# Fitting a minibinder to a MORN repeat protein

The surface this binder covered was a stretch of beta strands and their connecting loops, where exposed aromatic side chains lay among many lysines and arginines. It belonged to a MORN repeat-containing protein from an unclassified Marseillevirus, and the sequence used may be just one domain of that protein. The binder was a helical minibinder of 92 residues.

Target sequence: MKKFLGQREFAALELVSNEPCEIRENSEITFKPAKPGSAWRETETITFSKKVSYLFGTDIRQGPYETTKKAETYSRSPKGKVTETESPIVEKGRFFNNKKDGEIRRSYFYRKNKAEELEFRRGTCSTYKNGEKMQTFWMNENGEKTRPVVD

Starting binder: GEFMDIEEDFEFLVEVYKRDPQRLAEMVEQLGNDVFFEADEELSDDPDMIELADNHLKISNFIEKGNTDFKKIKKLIKKLLKKAEKVLKKLN

A model of the two together, with the target as the first chain:
């Protein structure tokens, strides 16, 4: 069973396209306000990175993409406990003619194992047709669809 | 001690939704991910944790599908906050 795909496997996904495509990478850092003194984080920094395939010489998104959101956050509980998190949210999928197409996999819930490596535990797999999200399923730690998200 | 003030947080998130629905989706997603990352093995499979994760996905799907039913999104936000409160109490 494969773990949810990480950054190191992105290049292999790009090789499945028949049309000439090029990768564009971009990163940005933003500050997002949070409500002080609540369970919501008092975030200072969100790093968002993208790797997106485009049809060569155009602004048309075509082929595989991956986005990663990492947040350097901390929250203050009513008892003064400070919590920091570094778990990423990773989305992988493809575009066809600027629209999401096929299966889009989004990885949320990672945990650290005994070797200090992040292990994927839960995510979603959404099917898109012509840019419209048709259905969302939960994925288990092996990347297998389990149950649909109802409602 | 209290980890959340549901009525205050509800009003805040409704205001976020009014200004920028996509921002609401991002915030509730990050809350779910932060809470799960902090959970131990036992809590990560707890029914309350699973429901919290479902609740944020319902909000995200509502927004992405372009639904504009304001009563519905307010109900979803309230459900999310009530479940988040239960899970956060279990973390401590």
């Amino acid at each position: 069973m494969k773990k949810f795909l990480g950054q190191r496997e992105f290049a292999a996904l790009e090789l499945v396209s028949n049309e000439p495509c090029e990768i564009r990478e971009n990163s940005e850092i933003t500050f997002k306000p949070a409500k002080p003194g609540s369970a919501w984080r008092e975030t200072e920094t969100i790093t968002f990175s993208k790797k997106v395939s485009y049809l060569f010489g155009t602004d048309i998104r075509q082929g595989p993409y991956e986005t990663t959101k990492k947040a350097e956050t901390y929250s203050r509980s009513p008892k003064g406990k400070v919590t920091e998190t570094e778990s990423p949210i990773v989305e992988k999928g493809r575009f066809f003619n600027n629209k999401k197409d096929g299966e889009i996999r989004r990885s949320y819930f990672y945990r650290k194992n005994k070797a200090e490596e992040l292990e994927f535990r839960r995510g979603t797999c959404s099917t898109y047709k012509n840019g419209e999200k048709m259905q969302t399923f939960w994925m288990n730690e092996n990347g297998e669809k389990t149950r649909p998200v109802v409602d | 001690g209290e980890f959340m003030d549901i009525e205050e947080d509800f009003e805040f998130l409704v205001e976020v939704y009014k200004r920028d629905p996509q921002r609401l989706a991002e915030m509730v997603e990050q809350l779910g991910n932060d809470v799960f990352f902090e959970a131990d093995e036992e809590l990560s499979d707890d029914p309350d944790m699973i429901e919290l994760a479902d609740n944020h996905l319902k909000i995200s799907n509502f927004i992405e599908k372009g639904n504009t039913d304001f009563k519905k999104i307010k109900k979803l936000i309230k459900k999310l906050l009530k479940k988040a409160e239960k899970v956060l109490k279990k973390l401590n």

All structures and outcomes here were computed, and no affinity was measured. A script chose the changes, and each mutant was built on and compared with the best design so far, called the baseline.

At the start, the binder's helix 1 lay against the target's Lys35 and Trp40. Helix 2 ran past target Ile89 and Phe109, the following loop met Arg111 and Arg122, and helix 3 covered Tyr108, Phe109 and Trp138.

## Along helix 3

Changing Asn61 to Tyr left the binder weaker in the prediction. The asparagine, on helix 3, had formed a hydrogen bond with the target's Lys133. A bulky ring may have been hard to accommodate there, but the mutant could not be placed reliably on the target, so its contacts were unknown.

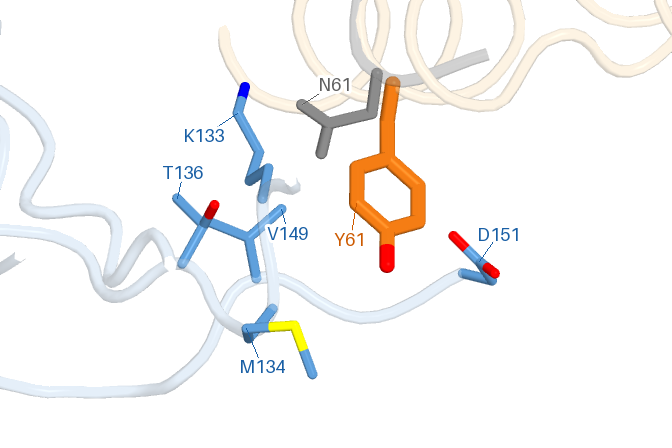
Binder Asn61 to Tyr near target Lys133, Val149 and Asp151, with the old side chain in gray, the new one in orange and target residues in blue. Only one of the repeated predictions is pictured each time, with dashes for its possible hydrogen bonds; the text follows the consensus of the predictions, so the two can differ.

Benchmarked against the baseline, the His56 to Met mutant ranked higher for predicted binding. Both side chains rested on the target's Tyr108 and Phe109, and elsewhere binder Phe37 picked up a contact with target Glu86. With the partners at position 56 unchanged, the likely gain was in fit: methionine is flexible and nonpolar, and can settle against aromatic rings without burying polar nitrogens. This mutant became the baseline.

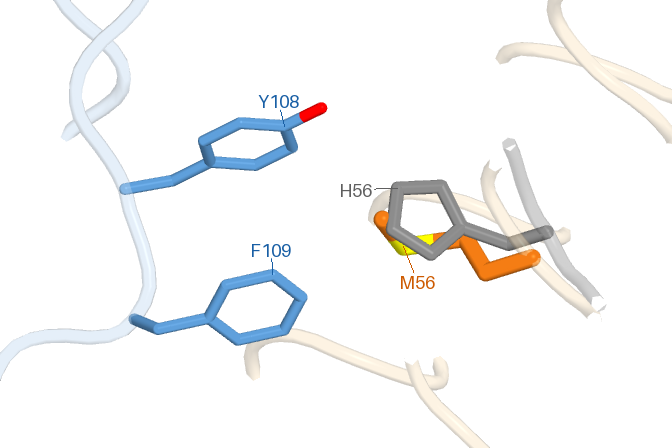
Binder His56 to Met beside target Tyr108 and Phe109.

## The chain ends and helix 2

The Asn92 to Ser form was predicted to grip the target about as tightly as the baseline. The binder's C-terminal asparagine had only grazed target Pro78 and Lys79, and serine made no lasting contact. Some contacts elsewhere came and went with no net benefit, and the change was not kept.

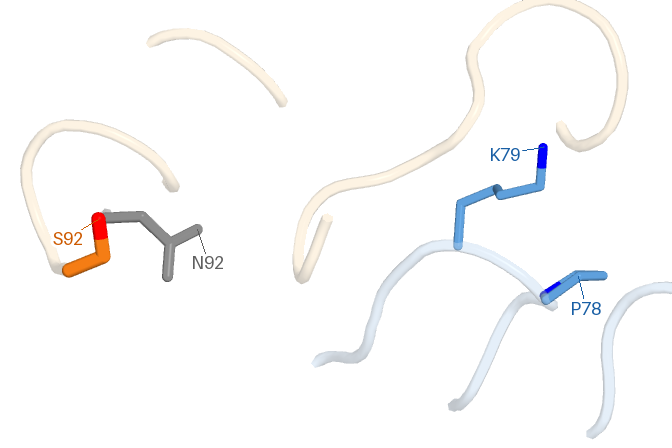
Binder Asn92 to Ser near target Pro78 and Lys79.

The binder with Glu29 to Leu was predicted to underperform the baseline by a wide margin. This helix 2 glutamate had lain against target Ile89 and Tyr108 while forming a salt bridge with Arg106. Leucine offers a greasy surface but no charge or hydrogen bonding group, which may have mattered in such a mixed site. No trustworthy model of the complex emerged to confirm that.

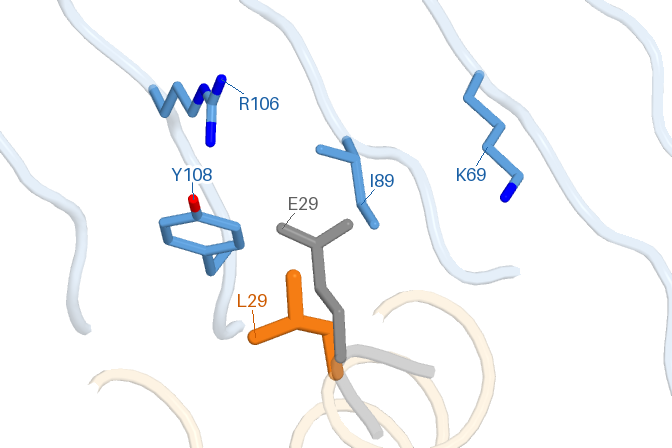
Binder Glu29 to Leu among target Lys69, Ile89, Arg106 and Tyr108.

Together, Phe3 to Trp and Glu41 to Pro reduced predicted binding. Near the binder's N-terminus, tryptophan spread across target Ser75 through Pro78, where phenylalanine had met only Pro78. In the loop after helix 2, proline skimmed target Arg111 and Lys112, much as glutamate had skimmed Arg111. Helix 1 gained packing on target Trp40, but binder Phe36 came away from Arg111 and Arg121. A rigid proline could have disturbed the loop, though either change might have been responsible.

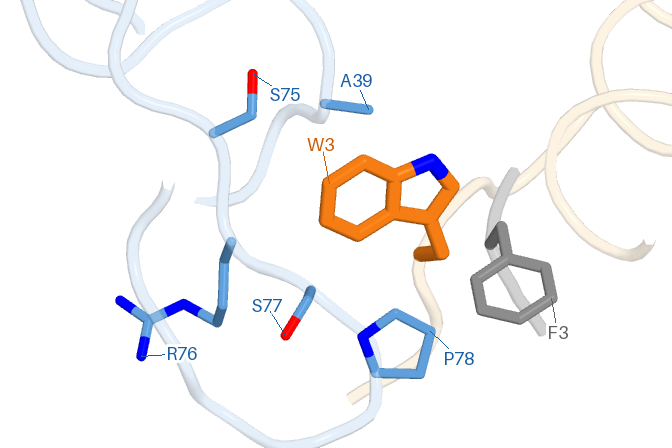
Binder Phe3 to Trp beside target Ser75, Arg76, Ser77 and Pro78.

The mutant combining Glu26 to Asn with Phe37 to His was predicted to bind far worse. Both positions lay on helix 2, where the glutamate had paired with target Lys32 and the phenylalanine had covered Thr85, Glu86, Ser87, Lys112 and Leu118. Giving up a charge pair and a broad packing surface at once may have been too costly, but the mutant's placement was too uncertain to say what replaced them.

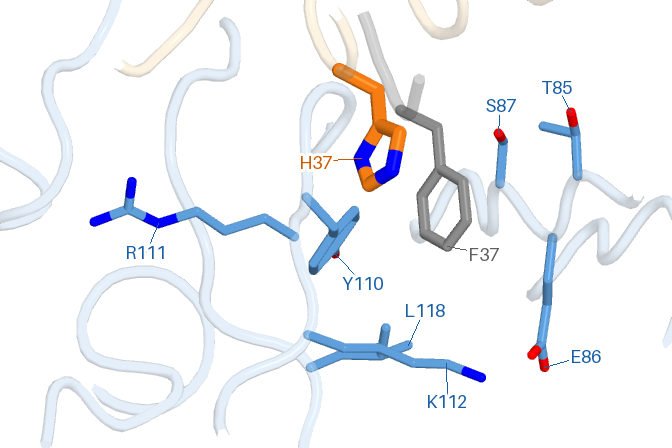
Binder Phe37 to His among target Thr85, Ser87, Lys112 and Leu118.

## The surfaces around target Ile46 and Trp138

Glu26 to Phe together with Ala53 to Met left the binder stronger in the prediction. Position 26 traded its salt bridge with target Lys32 for packing on Ile46, Lys69 and Ala71, a plausible home for a ring because a lysine's stem is itself hydrocarbon. On helix 3, methionine kept alanine's contacts with target Phe109 and Trp138 and also reached Arg122.

The binder shifted, bringing helix 1 onto target Trp40 and giving up several polar contacts, including binder Glu29's salt bridge with Arg106. The added nonpolar contact appeared to outweigh those losses, and both changes entered the baseline.

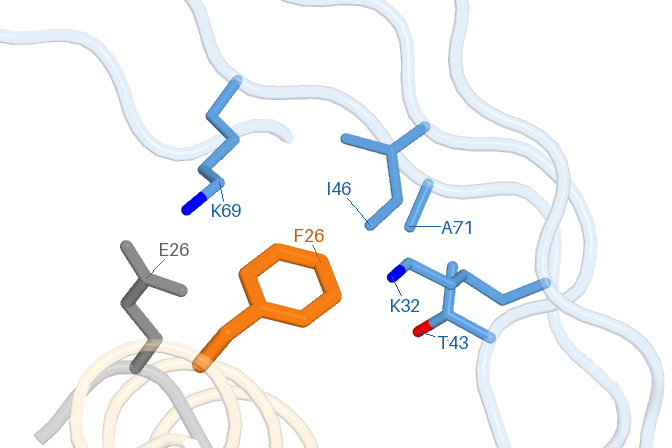
Binder Glu26 to Phe near target Lys32, Ile46, Lys69 and Ala71.

Against that new baseline, Met53 to Ile ranked lower for predicted binding. Isoleucine still met the target's Phe109 and Trp138 but no longer reached Arg122, and contacts along helices 1 and 2 rearranged. Since both residues are hydrophobic, the comparison suggested that methionine's long, unbranched shape mattered here.

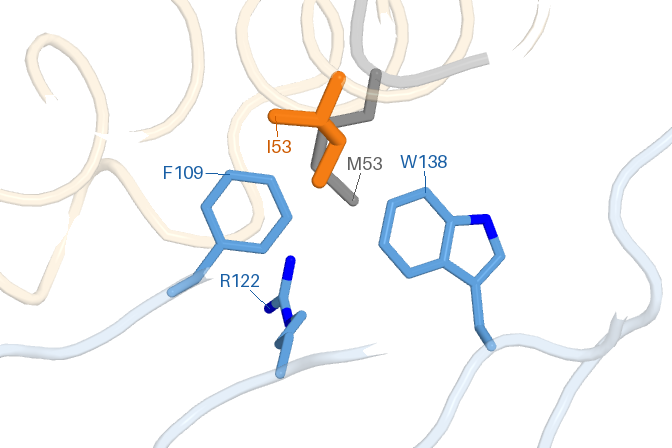
Binder Met53 to Ile beside target Phe109, Arg122 and Trp138.

## Target Trp40 and the arginine cluster

With Leu13 to Met and Ser44 to Lys, the binder was predicted to grip the target less tightly. On helix 1, leucine had rested on target Trp40, whereas methionine found no stable partner. In the loop, serine's hydrogen bond to target Arg111 gave way to a positive charge near Arg122. The binder moved, and its Phe12 and Phe36 lost contact with Trp40 and Arg111, respectively. Lost packing and charge repulsion were both plausible causes.

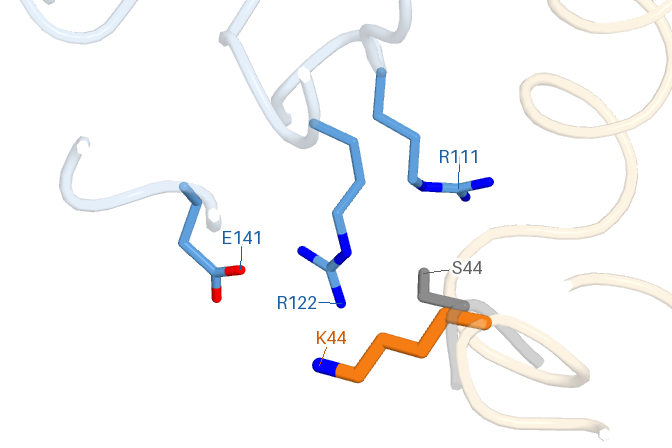
Binder Ser44 to Lys near target Arg111, Arg122 and Glu141.

The binder carrying Glu41 to Ala and Asn61 to Ala underperformed the baseline in the prediction. The loop glutamate had by now formed salt bridges with target Arg111 and Arg121, while Asn61 only brushed Lys133, Val149 and Asp151. Neither alanine held a contact, and the backbone hydrogen bonds from binder Phe36 and Ala39 to Arg111 also disappeared. That pointed toward the loop as the larger loss, although the two changes were not separated.

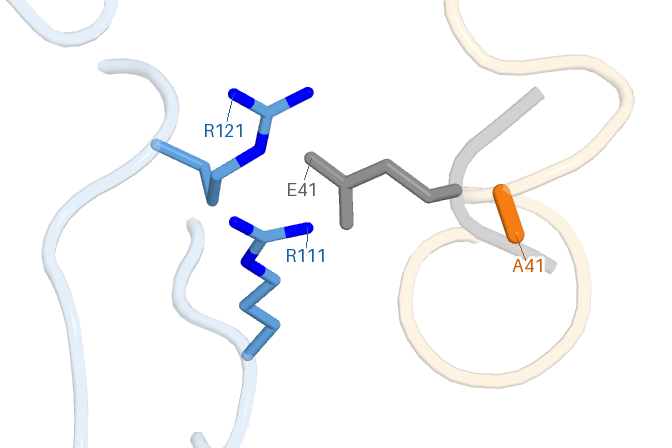
Binder Glu41 to Ala beside target Arg111 and Arg121.

Making Phe12 to Lys, Phe26 to Asp and Met56 to Lys at once sharply reduced predicted binding, and no dependable arrangement of the complex was found. Phe12 had covered target Lys35 and Trp40, Phe26 the Ile46 patch, and Met56 the rings of Tyr108 and Phe109. Each of these helices thus swapped a packing side chain for a charged one, which is costly to shield from water. Their individual shares of the loss remained unknown.

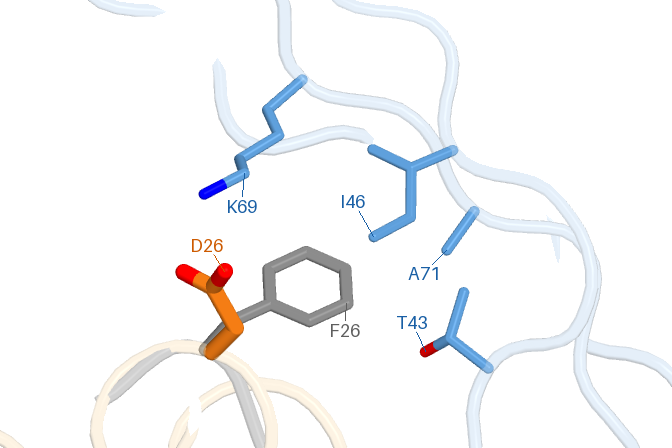
Binder Phe26 to Asp near target Ile46, Lys69 and Ala71, with the mutant laid onto the earlier design's pose.

## The rim of the interface

The Phe3 to Leu mutant was predicted to bind about as well as the baseline. Phenylalanine had no persistent target contact in this baseline, and leucine only grazed target Trp40. The position seemed to contribute little, and Phe3 stayed.

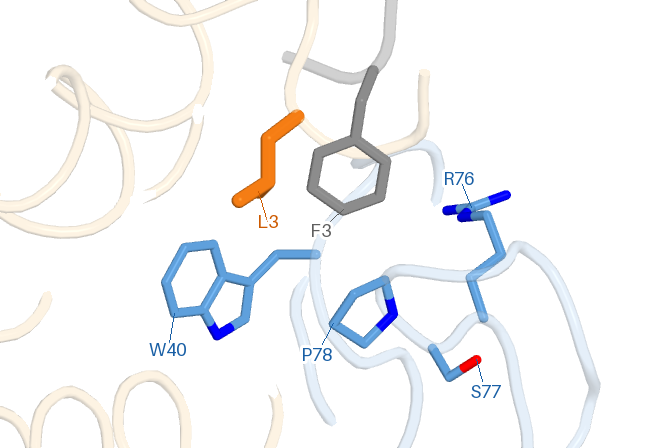
Binder Phe3 to Leu near target Trp40, Arg76 and Pro78.

Lys65 to Arg plus Leu91 to Lys left an equally good binder, as far as the prediction could tell. On helix 3, arginine preserved lysine's salt bridge with target Asp151, as might be expected of a swap that keeps the charge. Position 91, on helix 4, stayed clear of the target with either residue. A couple of contacts elsewhere lapsed without evident cost, and neither change was adopted.

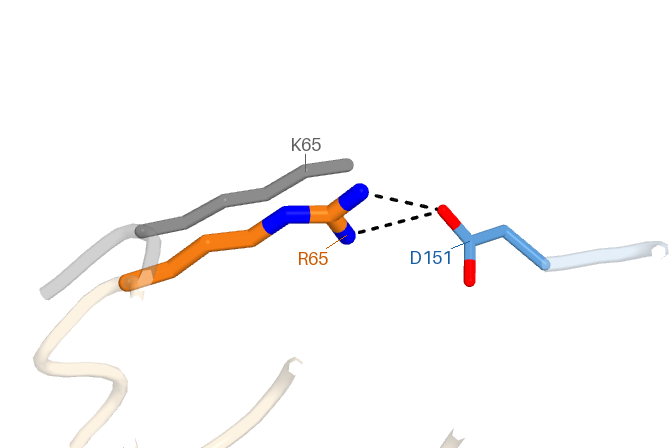
Binder Lys65 to Arg beside target Asp151.

## Helix 2 and the N-terminal side

Compared with the baseline, the mutant with Met27 to Leu, Gly32 to Ala and Phe37 to Gln ranked higher for predicted binding. All three sat on helix 2. Leucine made less contact with target Trp40 than methionine had. Alanine packed on target Phe109, which glycine had hardly reached, and alanine also generally steadies a helix. Glutamine replaced phenylalanine's packing on target Arg111 and Lys112 with a hydrogen bond to Ser87 and packing on Tyr110.

Position 37 therefore did not seem to require a ring, despite the earlier result with the histidine-containing pair. No single change could be credited, and all three joined the baseline.

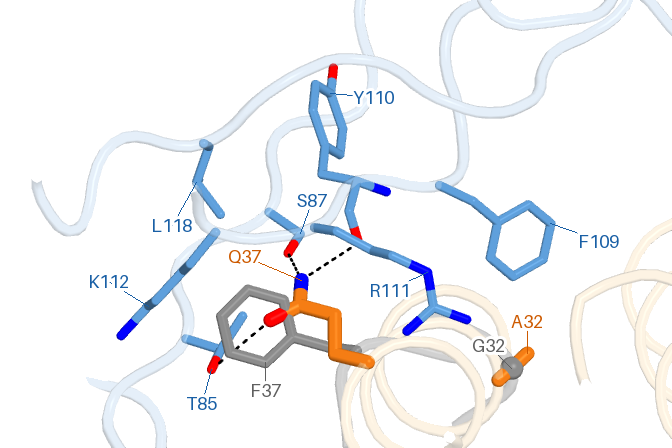
Binder Phe37 to Gln and Gly32 to Ala near target Ser87, Phe109, Tyr110 and Arg111.

The form with Glu38 to Ala and Ala39 to Leu was predicted to hold the target about as tightly. At the end of helix 2, alanine gave up a salt bridge with target Arg76, apparently a dispensable one. Leucine kept position 39's hydrogen bond to target Arg111, which came from the backbone, although binder Asp40 lost its own. The baseline stood.

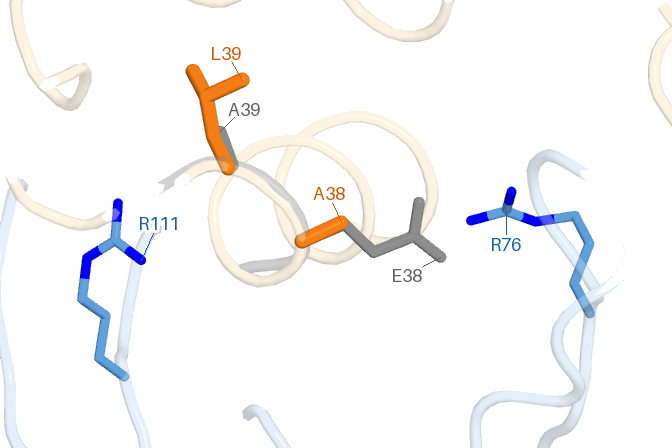
Binder Glu38 to Ala and Ala39 to Leu near target Arg76 and Arg111.

The binder with Gly1 to Met matched the baseline in predicted binding. Neither residue settled on the target from the tip of the chain, so the larger side chain had nothing obvious to add, and glycine remained.

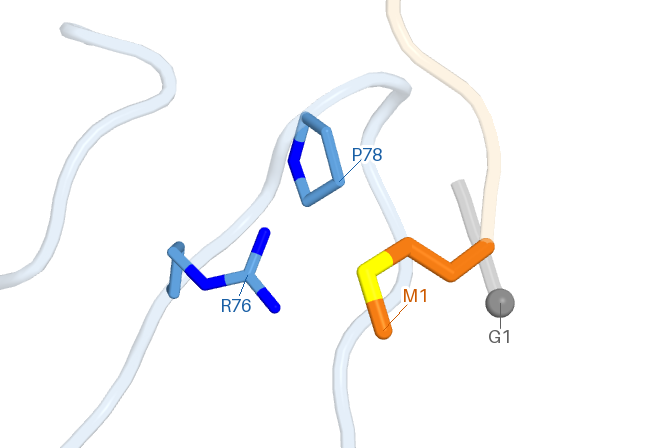
Binder Gly1 to Met, shown with target Arg76 and Pro78.

Phe12 to Arg combined with Glu29 to Tyr did essentially nothing to predicted binding. Arginine left the target's Lys35 and Trp40 and hydrogen bonded to the backbone of Pro36. Tyrosine gave up glutamate's salt bridge with target Lys69 but kept the packing on Ile89 and Tyr108, extended it to Ser87 and Pro88, and bonded to the backbone of Pro88 and Tyr108. Meanwhile, binder Gln30, Asn33 and Gln37 lost hydrogen bonds to Ser87.

Gains and losses may have cancelled, and the pair was not kept. Set beside the leucine mutant, this suggested that position 29 could do without a charge if it still offered hydrogen bonding.

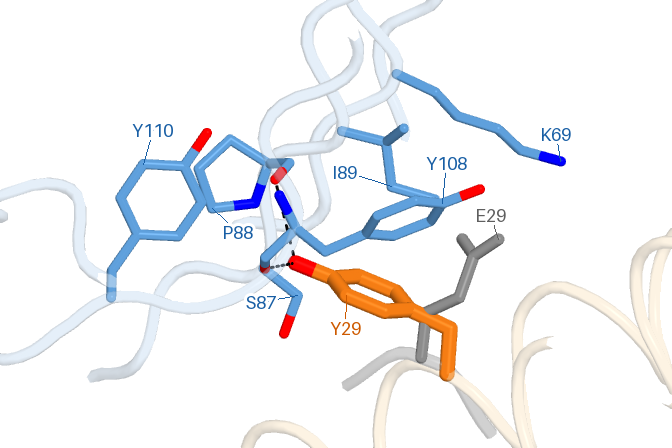
Binder Glu29 to Tyr among target Lys69, Ser87, Pro88, Ile89 and Tyr108.

## The whole interface

The best design carried Glu26 to Phe, Met27 to Leu, Gly32 to Ala, Phe37 to Gln, Ala53 to Met and His56 to Met. It ranked far above the starting binder for predicted binding, and its interface was modelled with confidence.

Final binder: GEFMDIEEDFEFLVEVYKRDPQRLAFLVEQLANDVFQEADEELSDDPDMIELMDNMLKISNFIEKGNTDFKKIKKLIKKLLKKAEKVLKKLN

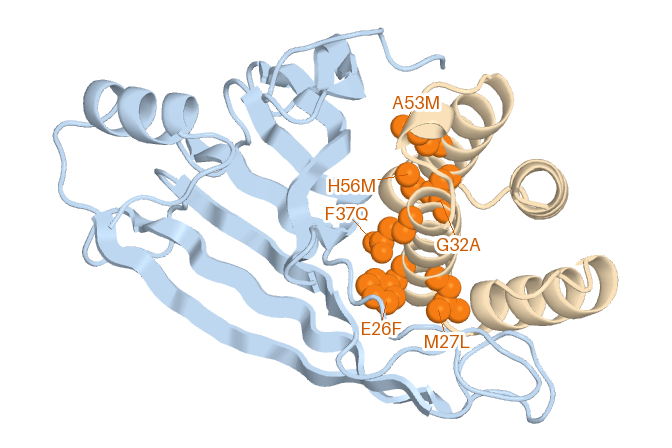
The final complex, with the target in pale blue, the binder in pale orange and side chains that differ from the start as orange spheres.

The predictions favored nonpolar cover for the target's Tyr108, Phe109 and Trp138. Binder Met53 and Met56 had the clearest support, each beating an alternative in a single-change comparison, while Ala32, Phe36 and Leu57 completed the patch. Binder Phe26 covered target Ile46, Lys69 and Ala71, and Phe12 and Leu13 sat on Trp40, though support for these came from grouped changes and Phe12 was replaceable in one pairing.

Around that core, the favored design used side chains that could both pack and make polar contacts: Glu29 beside target Lys69 and Ile89, and Asn33 and Gln37 at Ser87. Its loop met the target's Arg111, Arg121 and Arg122 with backbone hydrogen bonds, Ser44, and the acidic Glu41 and Asp45.

The predictions argued against leucine at binder position 29, isoleucine at 53 and tyrosine at 61. Less directly, they discouraged removing Glu41, placing a lysine near the target's arginines, using small polar residues at 26, or charging several packing positions at once. Changes at the chain ends offered no predicted gain.